Engineer: The target is a DUF1637 domain-containing protein from Carnobacteriaceae, possibly just one domain, and the binder is a nanobody.

Target sequence: MGNIANQAGVCFSFDTFKTVKKVLAKSEKIDRHNHIGHQIVFVIVKGSVTVLLDGQEEHLLTPGTVLTFNGEHTIEAEANEHSEIFVTLIKE

Starting binder: QVQLVESGGGSVQAGGSLRLSCAASGRTSDIYLIAWFRQAPGKERENVAVINLGNGNTYYAESVKGRFTISRDNAKNTVYLQMNSLKPEDTAVYYCAAYTQYVSSSGKPKYKKYWGQGTQVTVSS

Structure prediction before any mutation:
């Protein structure tokens, strides 16, 4: 059976992974943090988001872009305009 | 090292058109994405348009969709922003940014961003 989620917040939470939808207003920030023990998959579906990994490696994400990184690294982000993203944390 | 030079800015009346150019030099083969940003006085810099040089995909901010078109000429290492149906609210300094990736001898990718100096666009009513 398939499961569908479209609201902001926790979409799915399983033993092996968790998916969260975030809806960000223009200029809204995601503060620097990490997720030790996970591989992170960051998908943007609307808007434009600037991501900074380990405070230095910058990526500009637009719809259709997927970013993955090991959760030992920190991430912070800022929405350049209203943006909608999915973040999946895959347990290692 | 990558250098970016914007050109094509100027003054036009509302409803007019301008074409901005972003000419890249240096290690241009490392560039995978070019973006246009703009900054109006007293406002935060905002993303306007993006082109992915690897696959040609483009993105536009909602405020410019249908009016602006980003394109490239790989032979000249130049990206263009065609701005049609200009409005007074499009008045800003326009910047191009290049996002680069290169693989060092260790096999690990390194990423760096470069900015141009900006070009002024002024749209009068």

Where does the nanobody sit?

Analyst: On a patch of strands and loops, centred on the target's stretch from Glu57 to Pro63, with Lys26, Gly47, Ser48, Asn80 and Glu81 around it. Numbering is sequential along each chain. Every structure and outcome here is computed, with no affinity measured.

Engineer: Each mutant is compared with the template, the best design so far. The binder's Tyr32 and Leu33, in CDR1, only graze the target's His59 and Leu60, respectively. Is Y32D with L33F likely to hurt the interaction?

Analyst: Yes, it likely hurts. The mutant has no reliable pose. Aspartate near an acidic strand could be unwelcome, as could phenylalanine's bulk, but the effects can't be separated.

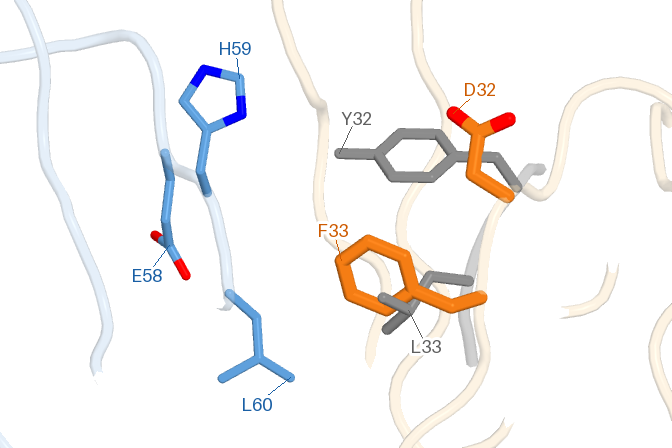
Y32D and L33F by the target's Glu58, His59 and Leu60, with old side chains gray, new ones orange and target residues blue. These views use one predicted model apiece and draw its polar contacts as dashes; only those that persist from model to model count as bonds in the text.

Engineer: In the binder's CDR3, Tyr99 rests against the target's Glu58 and Leu60, and Lys113 forms a salt bridge with Glu58. Rate Y99R with K113N: helps, hurts or neutral?

Analyst: Hurts, by prediction, and the placement becomes uncertain. An aromatic ring and a salt-bridging lysine go together, so either loss could be responsible.

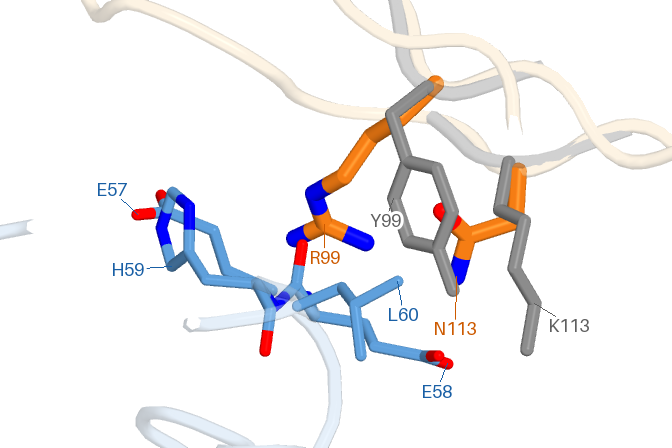
Y99R and K113N laid onto the template's pose, near the target's Glu57 to Leu60.

Engineer: The binder's Val50, in CDR2, leans on the target's Thr62. Would V50L help or hurt?

Analyst: It is predicted to hurt, leaving no dependable pose. Leucine is also hydrophobic but reaches farther, which suggests limited room.

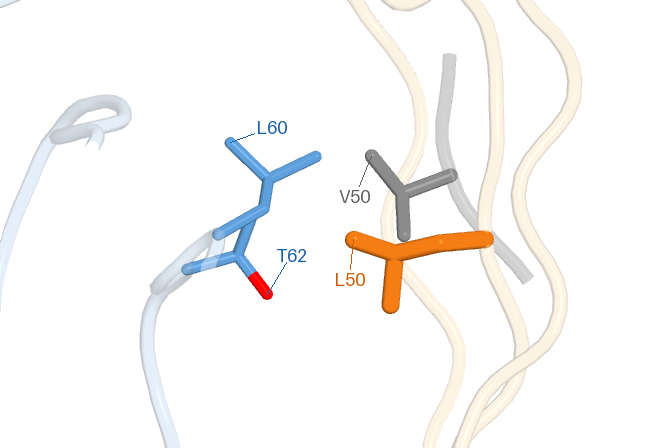
V50L beside the target's Leu60 and Thr62.

Engineer: Would Y99N alone, replacing the ring against the target's Glu58 and Leu60, be expected to raise or lower binding?

Analyst: Lower it, most likely. No clear pose emerges. A small polar amide probably covers Leu60 poorly.

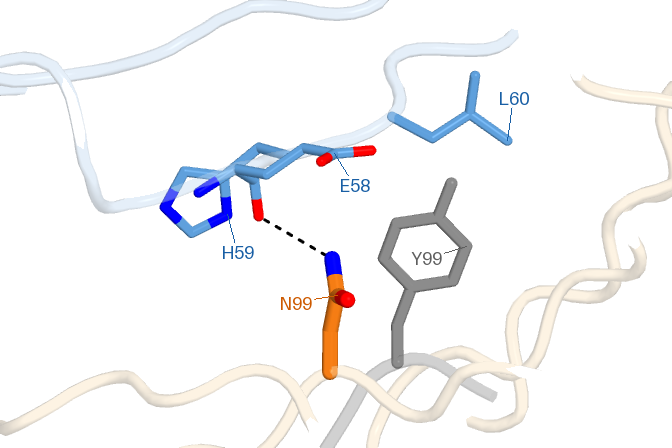
Y99N near the target's Glu58, His59 and Leu60.

Engineer: Y32L changes the tyrosine brushing the target's His59, and Y99I the one against Glu58 and Leu60. Does the pair strengthen binding?

Analyst: No, predicted binding gets weaker, without a settled pose. Branched aliphatic chains may be poor substitutes for flat rings, though neither swap can be singled out.

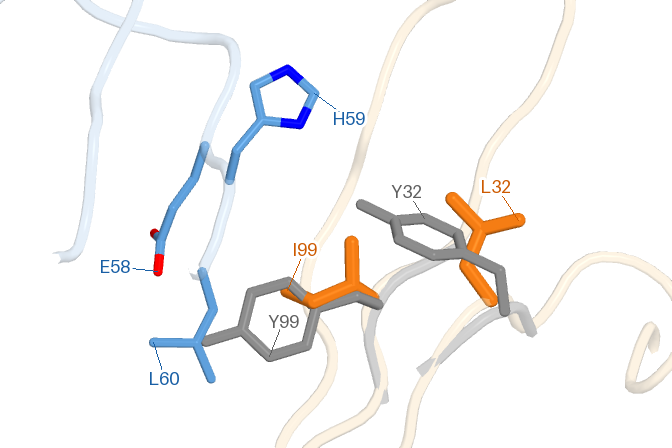
Y32L and Y99I laid onto the template's pose, by the target's Glu58, His59 and Leu60.

Engineer: The binder's Tyr59, in CDR2, lies against the target's Gly47, Ser48, Thr62 and Pro63, and hydrogen-bonds to Glu81 and the Gly47 backbone. Is Y59S likely to hurt?

Analyst: Yes, it likely does, and the pose is in doubt. Serine keeps a hydroxyl but is presumably too short to span those loops.

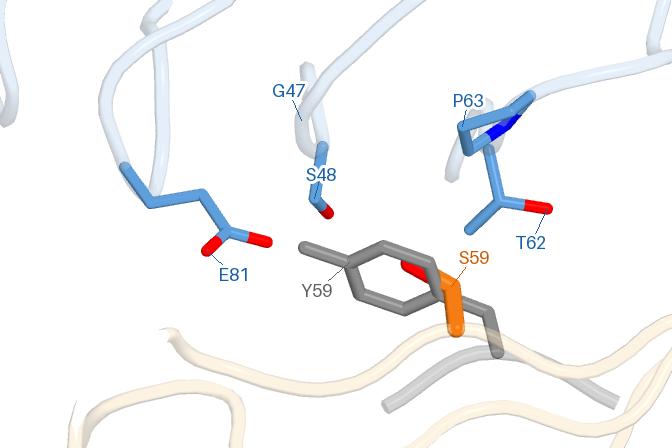
Y59S among the target's Gly47, Ser48, Thr62, Pro63 and Glu81.

Engineer: Rate Y59L, at the same loop-contacting tyrosine: helps, hurts or neutral?

Analyst: Hurts, in the predictions, again with no trustworthy pose. Leucine has neither a flat face nor a hydrogen-bond donor, so hydrophobicity alone seems insufficient.

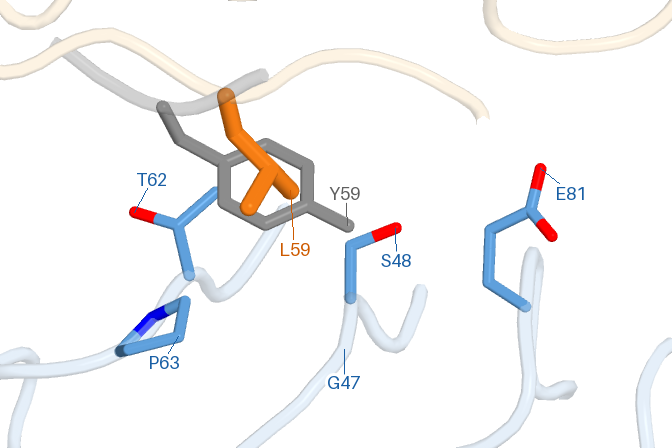
Y59L facing the target's Gly47, Ser48, Thr62, Pro63 and Glu81.

Engineer: Would V50E help or hurt, replacing the valine against the target's Thr62?

Analyst: Hurt, as modelled, with the docking unresolved. Glutamate is longer, like leucine, and may also bury a charge near the target's Leu60.

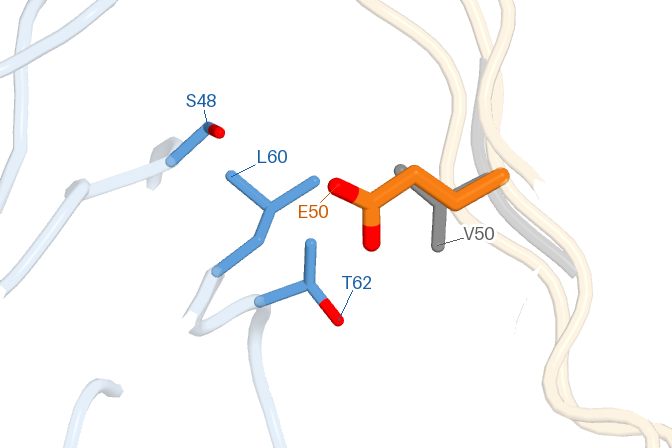
V50E laid onto the template's pose, near the target's Ser48, Leu60 and Thr62.

Engineer: The binder's Leu33 skims the target's Leu60, and Lys113 pairs with Glu58. Would L33Q with K113R be expected to raise or lower binding?

Analyst: Raise it, most likely, and by a lot. Gln33 hydrogen-bonds to the Leu60 backbone, Arg113 keeps the Glu58 salt bridge, and the binder's Val50 now reaches Leu60 too. An amide suits exposed strand backbone, and arginine can meet a carboxylate with two nitrogens, but the credit can't be divided. This mutant becomes the template.

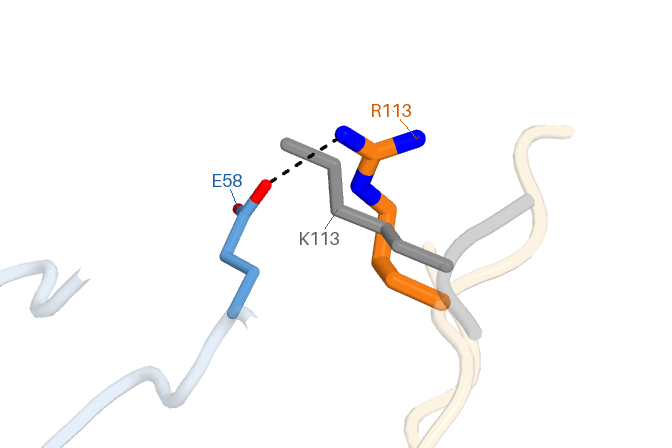
K113R beside the target's Glu58.

Engineer: In this template, Tyr59 still lies across the target's loops and hydrogen-bonds to Glu81. Does Y59M strengthen binding?

Analyst: No, predicted binding gets much weaker, and no firm pose remains. Methionine is long, but its flexible chain probably can't replace a broad, rigid ring.

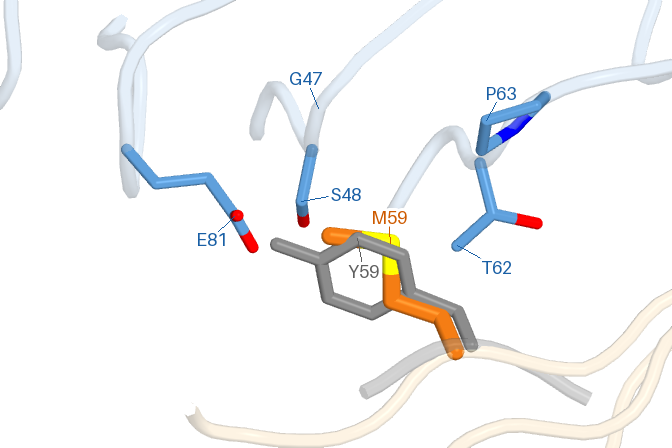
Y59M near the target's Gly47, Ser48, Thr62, Pro63 and Glu81.

Engineer: Y59S replaces that same tyrosine, while Y99W replaces one now resting only on the target's Leu60. Is the combination likely to hurt?

Analyst: Yes, it likely hurts badly, with no credible pose. Y59S already fared worse alone in the starting design, so this says little about tryptophan at 99.

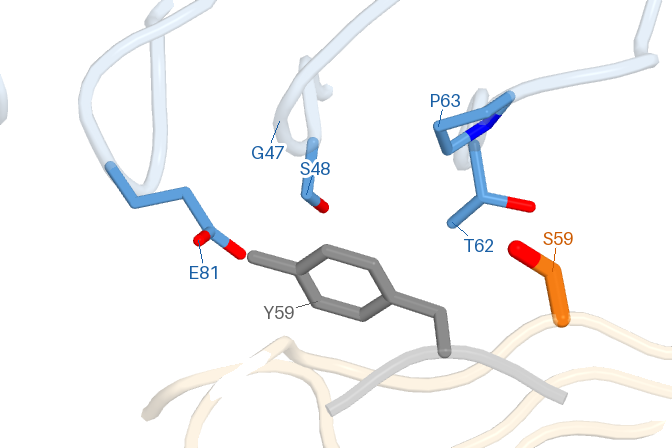
Y59S by the target's Gly47, Ser48, Thr62, Pro63 and Glu81.

Engineer: Rate Y59V, again at the tyrosine spanning the target's Gly47 and Pro63: helps, hurts or neutral?

Analyst: Hurts greatly, by prediction. The pose is unreliable, plausibly because valine leaves most of the ring's space empty and offers no polar group.

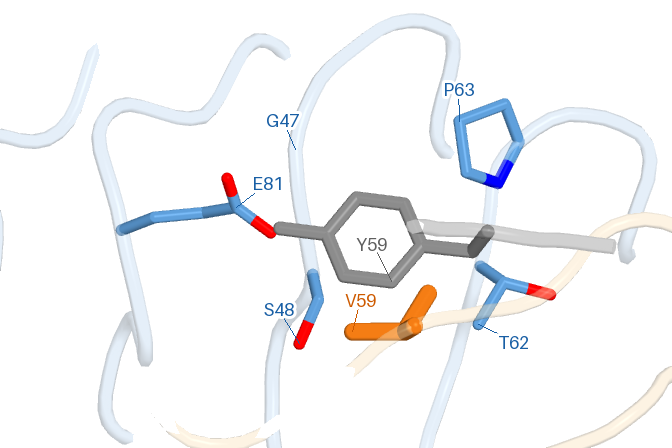
Y59V amid the target's Gly47, Ser48, Thr62, Pro63 and Glu81.

Engineer: The binder's Ala35, in CDR1, makes only glancing contact with the target's Leu60. Would A35V help or hurt?

Analyst: It is expected to hurt a great deal, and no convincing pose survives. So faint a contact doesn't explain that; the extra methyl groups may crowd Leu60 or the binder's own side chains.

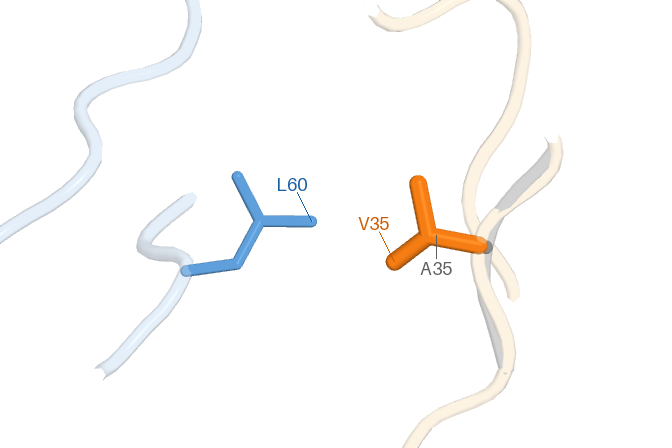
A35V laid onto the template's pose, beside the target's Leu60.

Engineer: The binder's Tyr111, in CDR3, sits against the target's Glu57 and His59. Would Y111M be expected to raise or lower binding?

Analyst: Lower it sharply, most likely, with the placement unclear. A ring probably fits against histidine and the glutamate's carbon chain better than methionine does.

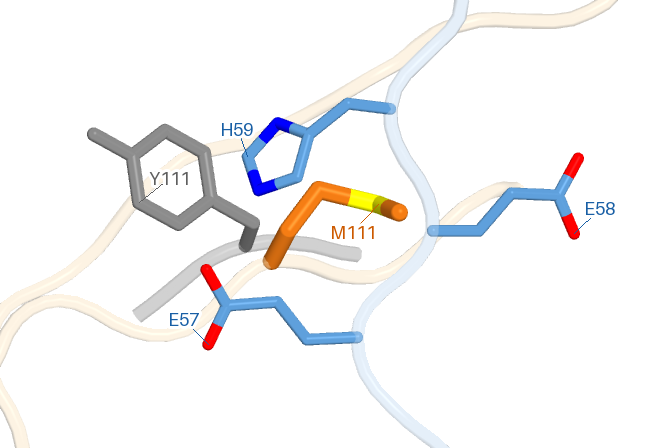
Y111M by the target's Glu57, Glu58 and His59.

Engineer: Does Y99F, at the tyrosine on the target's Leu60, strengthen binding?

Analyst: No, predicted binding gets weaker. Phe99 still meets Leu60, but the binder's Val50 loses its contact there. The hydroxyl may help position the binder, though it has no evident hydrogen-bond partner on the target.

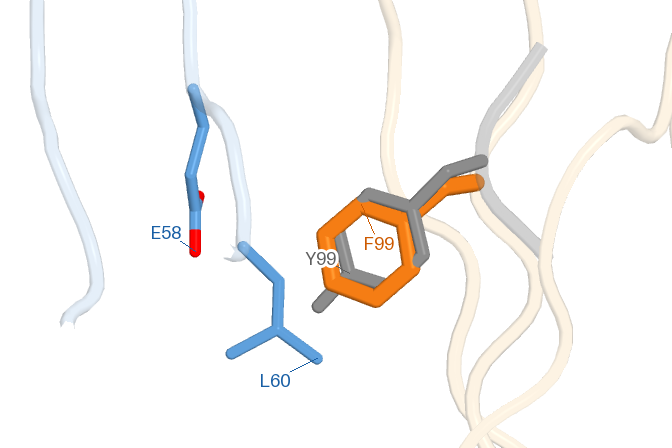
Y99F near the target's Glu58 and Leu60.

Engineer: The binder's Gln33 hydrogen-bonds to the backbone of the target's Leu60. Is Q33M likely to hurt?

Analyst: Yes, likely by a wide margin, and the pose becomes doubtful. Methionine is similar in size but lacks the amide, which suggests that hydrogen bond matters.

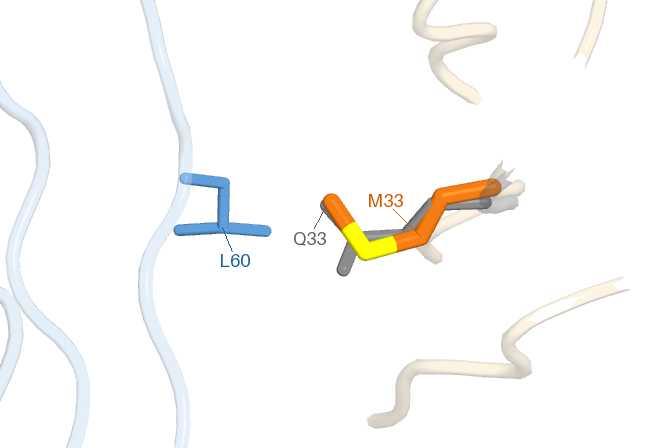
Q33M beside the target's Leu60.

Engineer: Tyr59 covers the target's loops and bonds to Glu81, while Tyr99 contacts Leu60. Rate Y59F with Y99T: helps, hurts or neutral?

Analyst: Hurts severely, as computed, with no secure pose. Position 59 loses its hydrogen-bond donor and 99 its ring. Since other swaps at 99 fare worse alone, phenylalanine can't be judged from this.

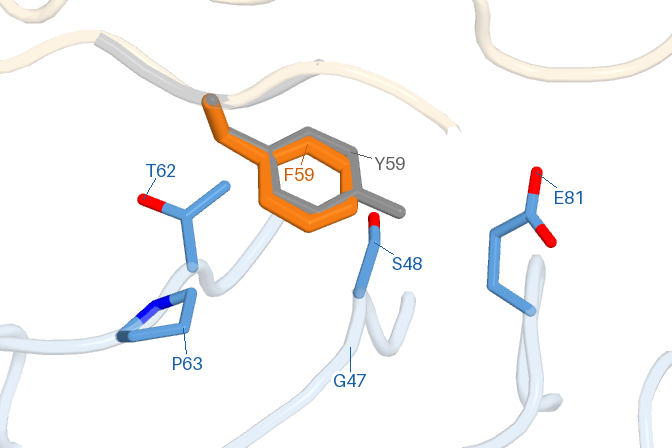
Y59F against the target's Gly47, Ser48, Thr62, Pro63 and Glu81.

Engineer: The binder's Gln101, in CDR3, has no lasting contact with the target. Would Q101R help or hurt?

Analyst: Help, in the predictions, so it joins the template. Arg101 makes no consistent contact either, though the binder's framework Glu44 gains a hydrogen bond to the target's Ser27. The local contacts don't explain the gain; positive charge may suit this glutamate-rich site from a distance.

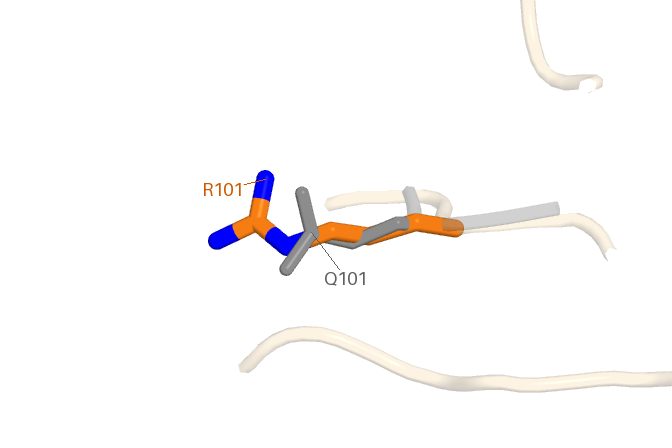
Q101R, with no target residue close enough to be drawn.

Engineer: Tyr59 still touches the target's Gly47, Ser48, Thr62 and Pro63 and hydrogen-bonds to Glu81. Would Y59W be expected to raise or lower binding?

Analyst: Raise it, most likely, and it is carried forward. Trp59 keeps that packing, rests against Glu81 instead of bonding to it, and hydrogen-bonds to the Gly47 backbone. Like tyrosine, it combines a flat ring with a donor, and its larger surface probably fills the spot better.

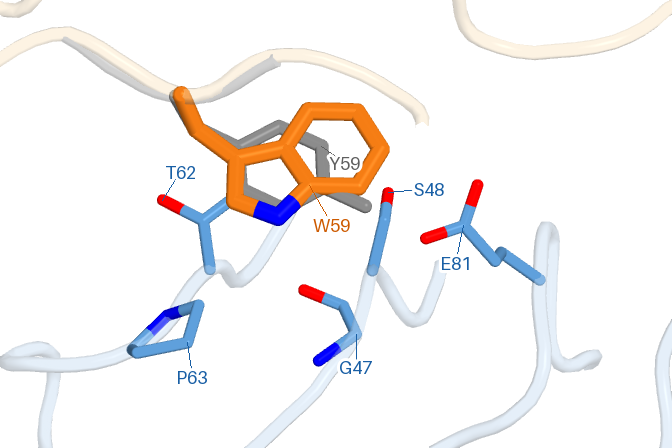
Y59W among the target's Gly47, Ser48, Thr62, Pro63 and Glu81.

Engineer: Which design comes out best overall?

Analyst: That one, carrying L33Q, Y59W, Q101R and K113R. It is predicted to bind far better than the start, with a confidently modelled interface.

Final binder: QVQLVESGGGSVQAGGSLRLSCAASGRTSDIYQIAWFRQAPGKERENVAVINLGNGNTWYAESVKGRFTISRDNAKNTVYLQMNSLKPEDTAVYYCAAYTRYVSSSGKPKYKRYWGQGTQVTVSS

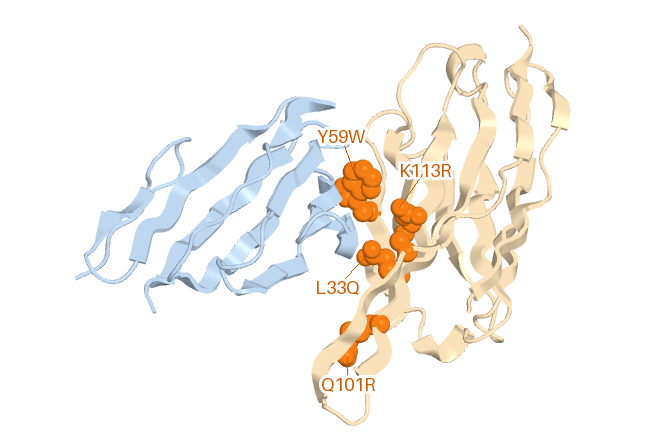
The final complex, with the target pale blue, the binder pale orange and side chains that differ from the start as orange spheres.

Engineer: So what does this target want from a binder?

Analyst: At binder position 59, the predictions favor a broad aromatic with a hydrogen-bond donor, tryptophan over tyrosine, to cover the target's loops. Around the target's Leu60, they favor glutamine at 33 for the backbone, tyrosine at 99 for the side chain, and small neighbors, Ala35 and Val50. They also favor Tyr111 against the target's Glu57 and His59, a positive residue at 113 for Glu58, and arginine at 101.

The binder's framework takes part too, though no swap tests it: Phe37 meets the target's Leu60, Glu46 pairs with Lys26, and Asn47 bonds to Ser48. The binder's Glu44 and Glu62 make hydrogen bonds but sit near like charges, the target's Glu78 and Glu81.

The predictions argue against non-aromatic side chains at 59, 99 or 111, dropping the hydroxyl at 99 or the amide at 33, and adding bulk at 35 or 50.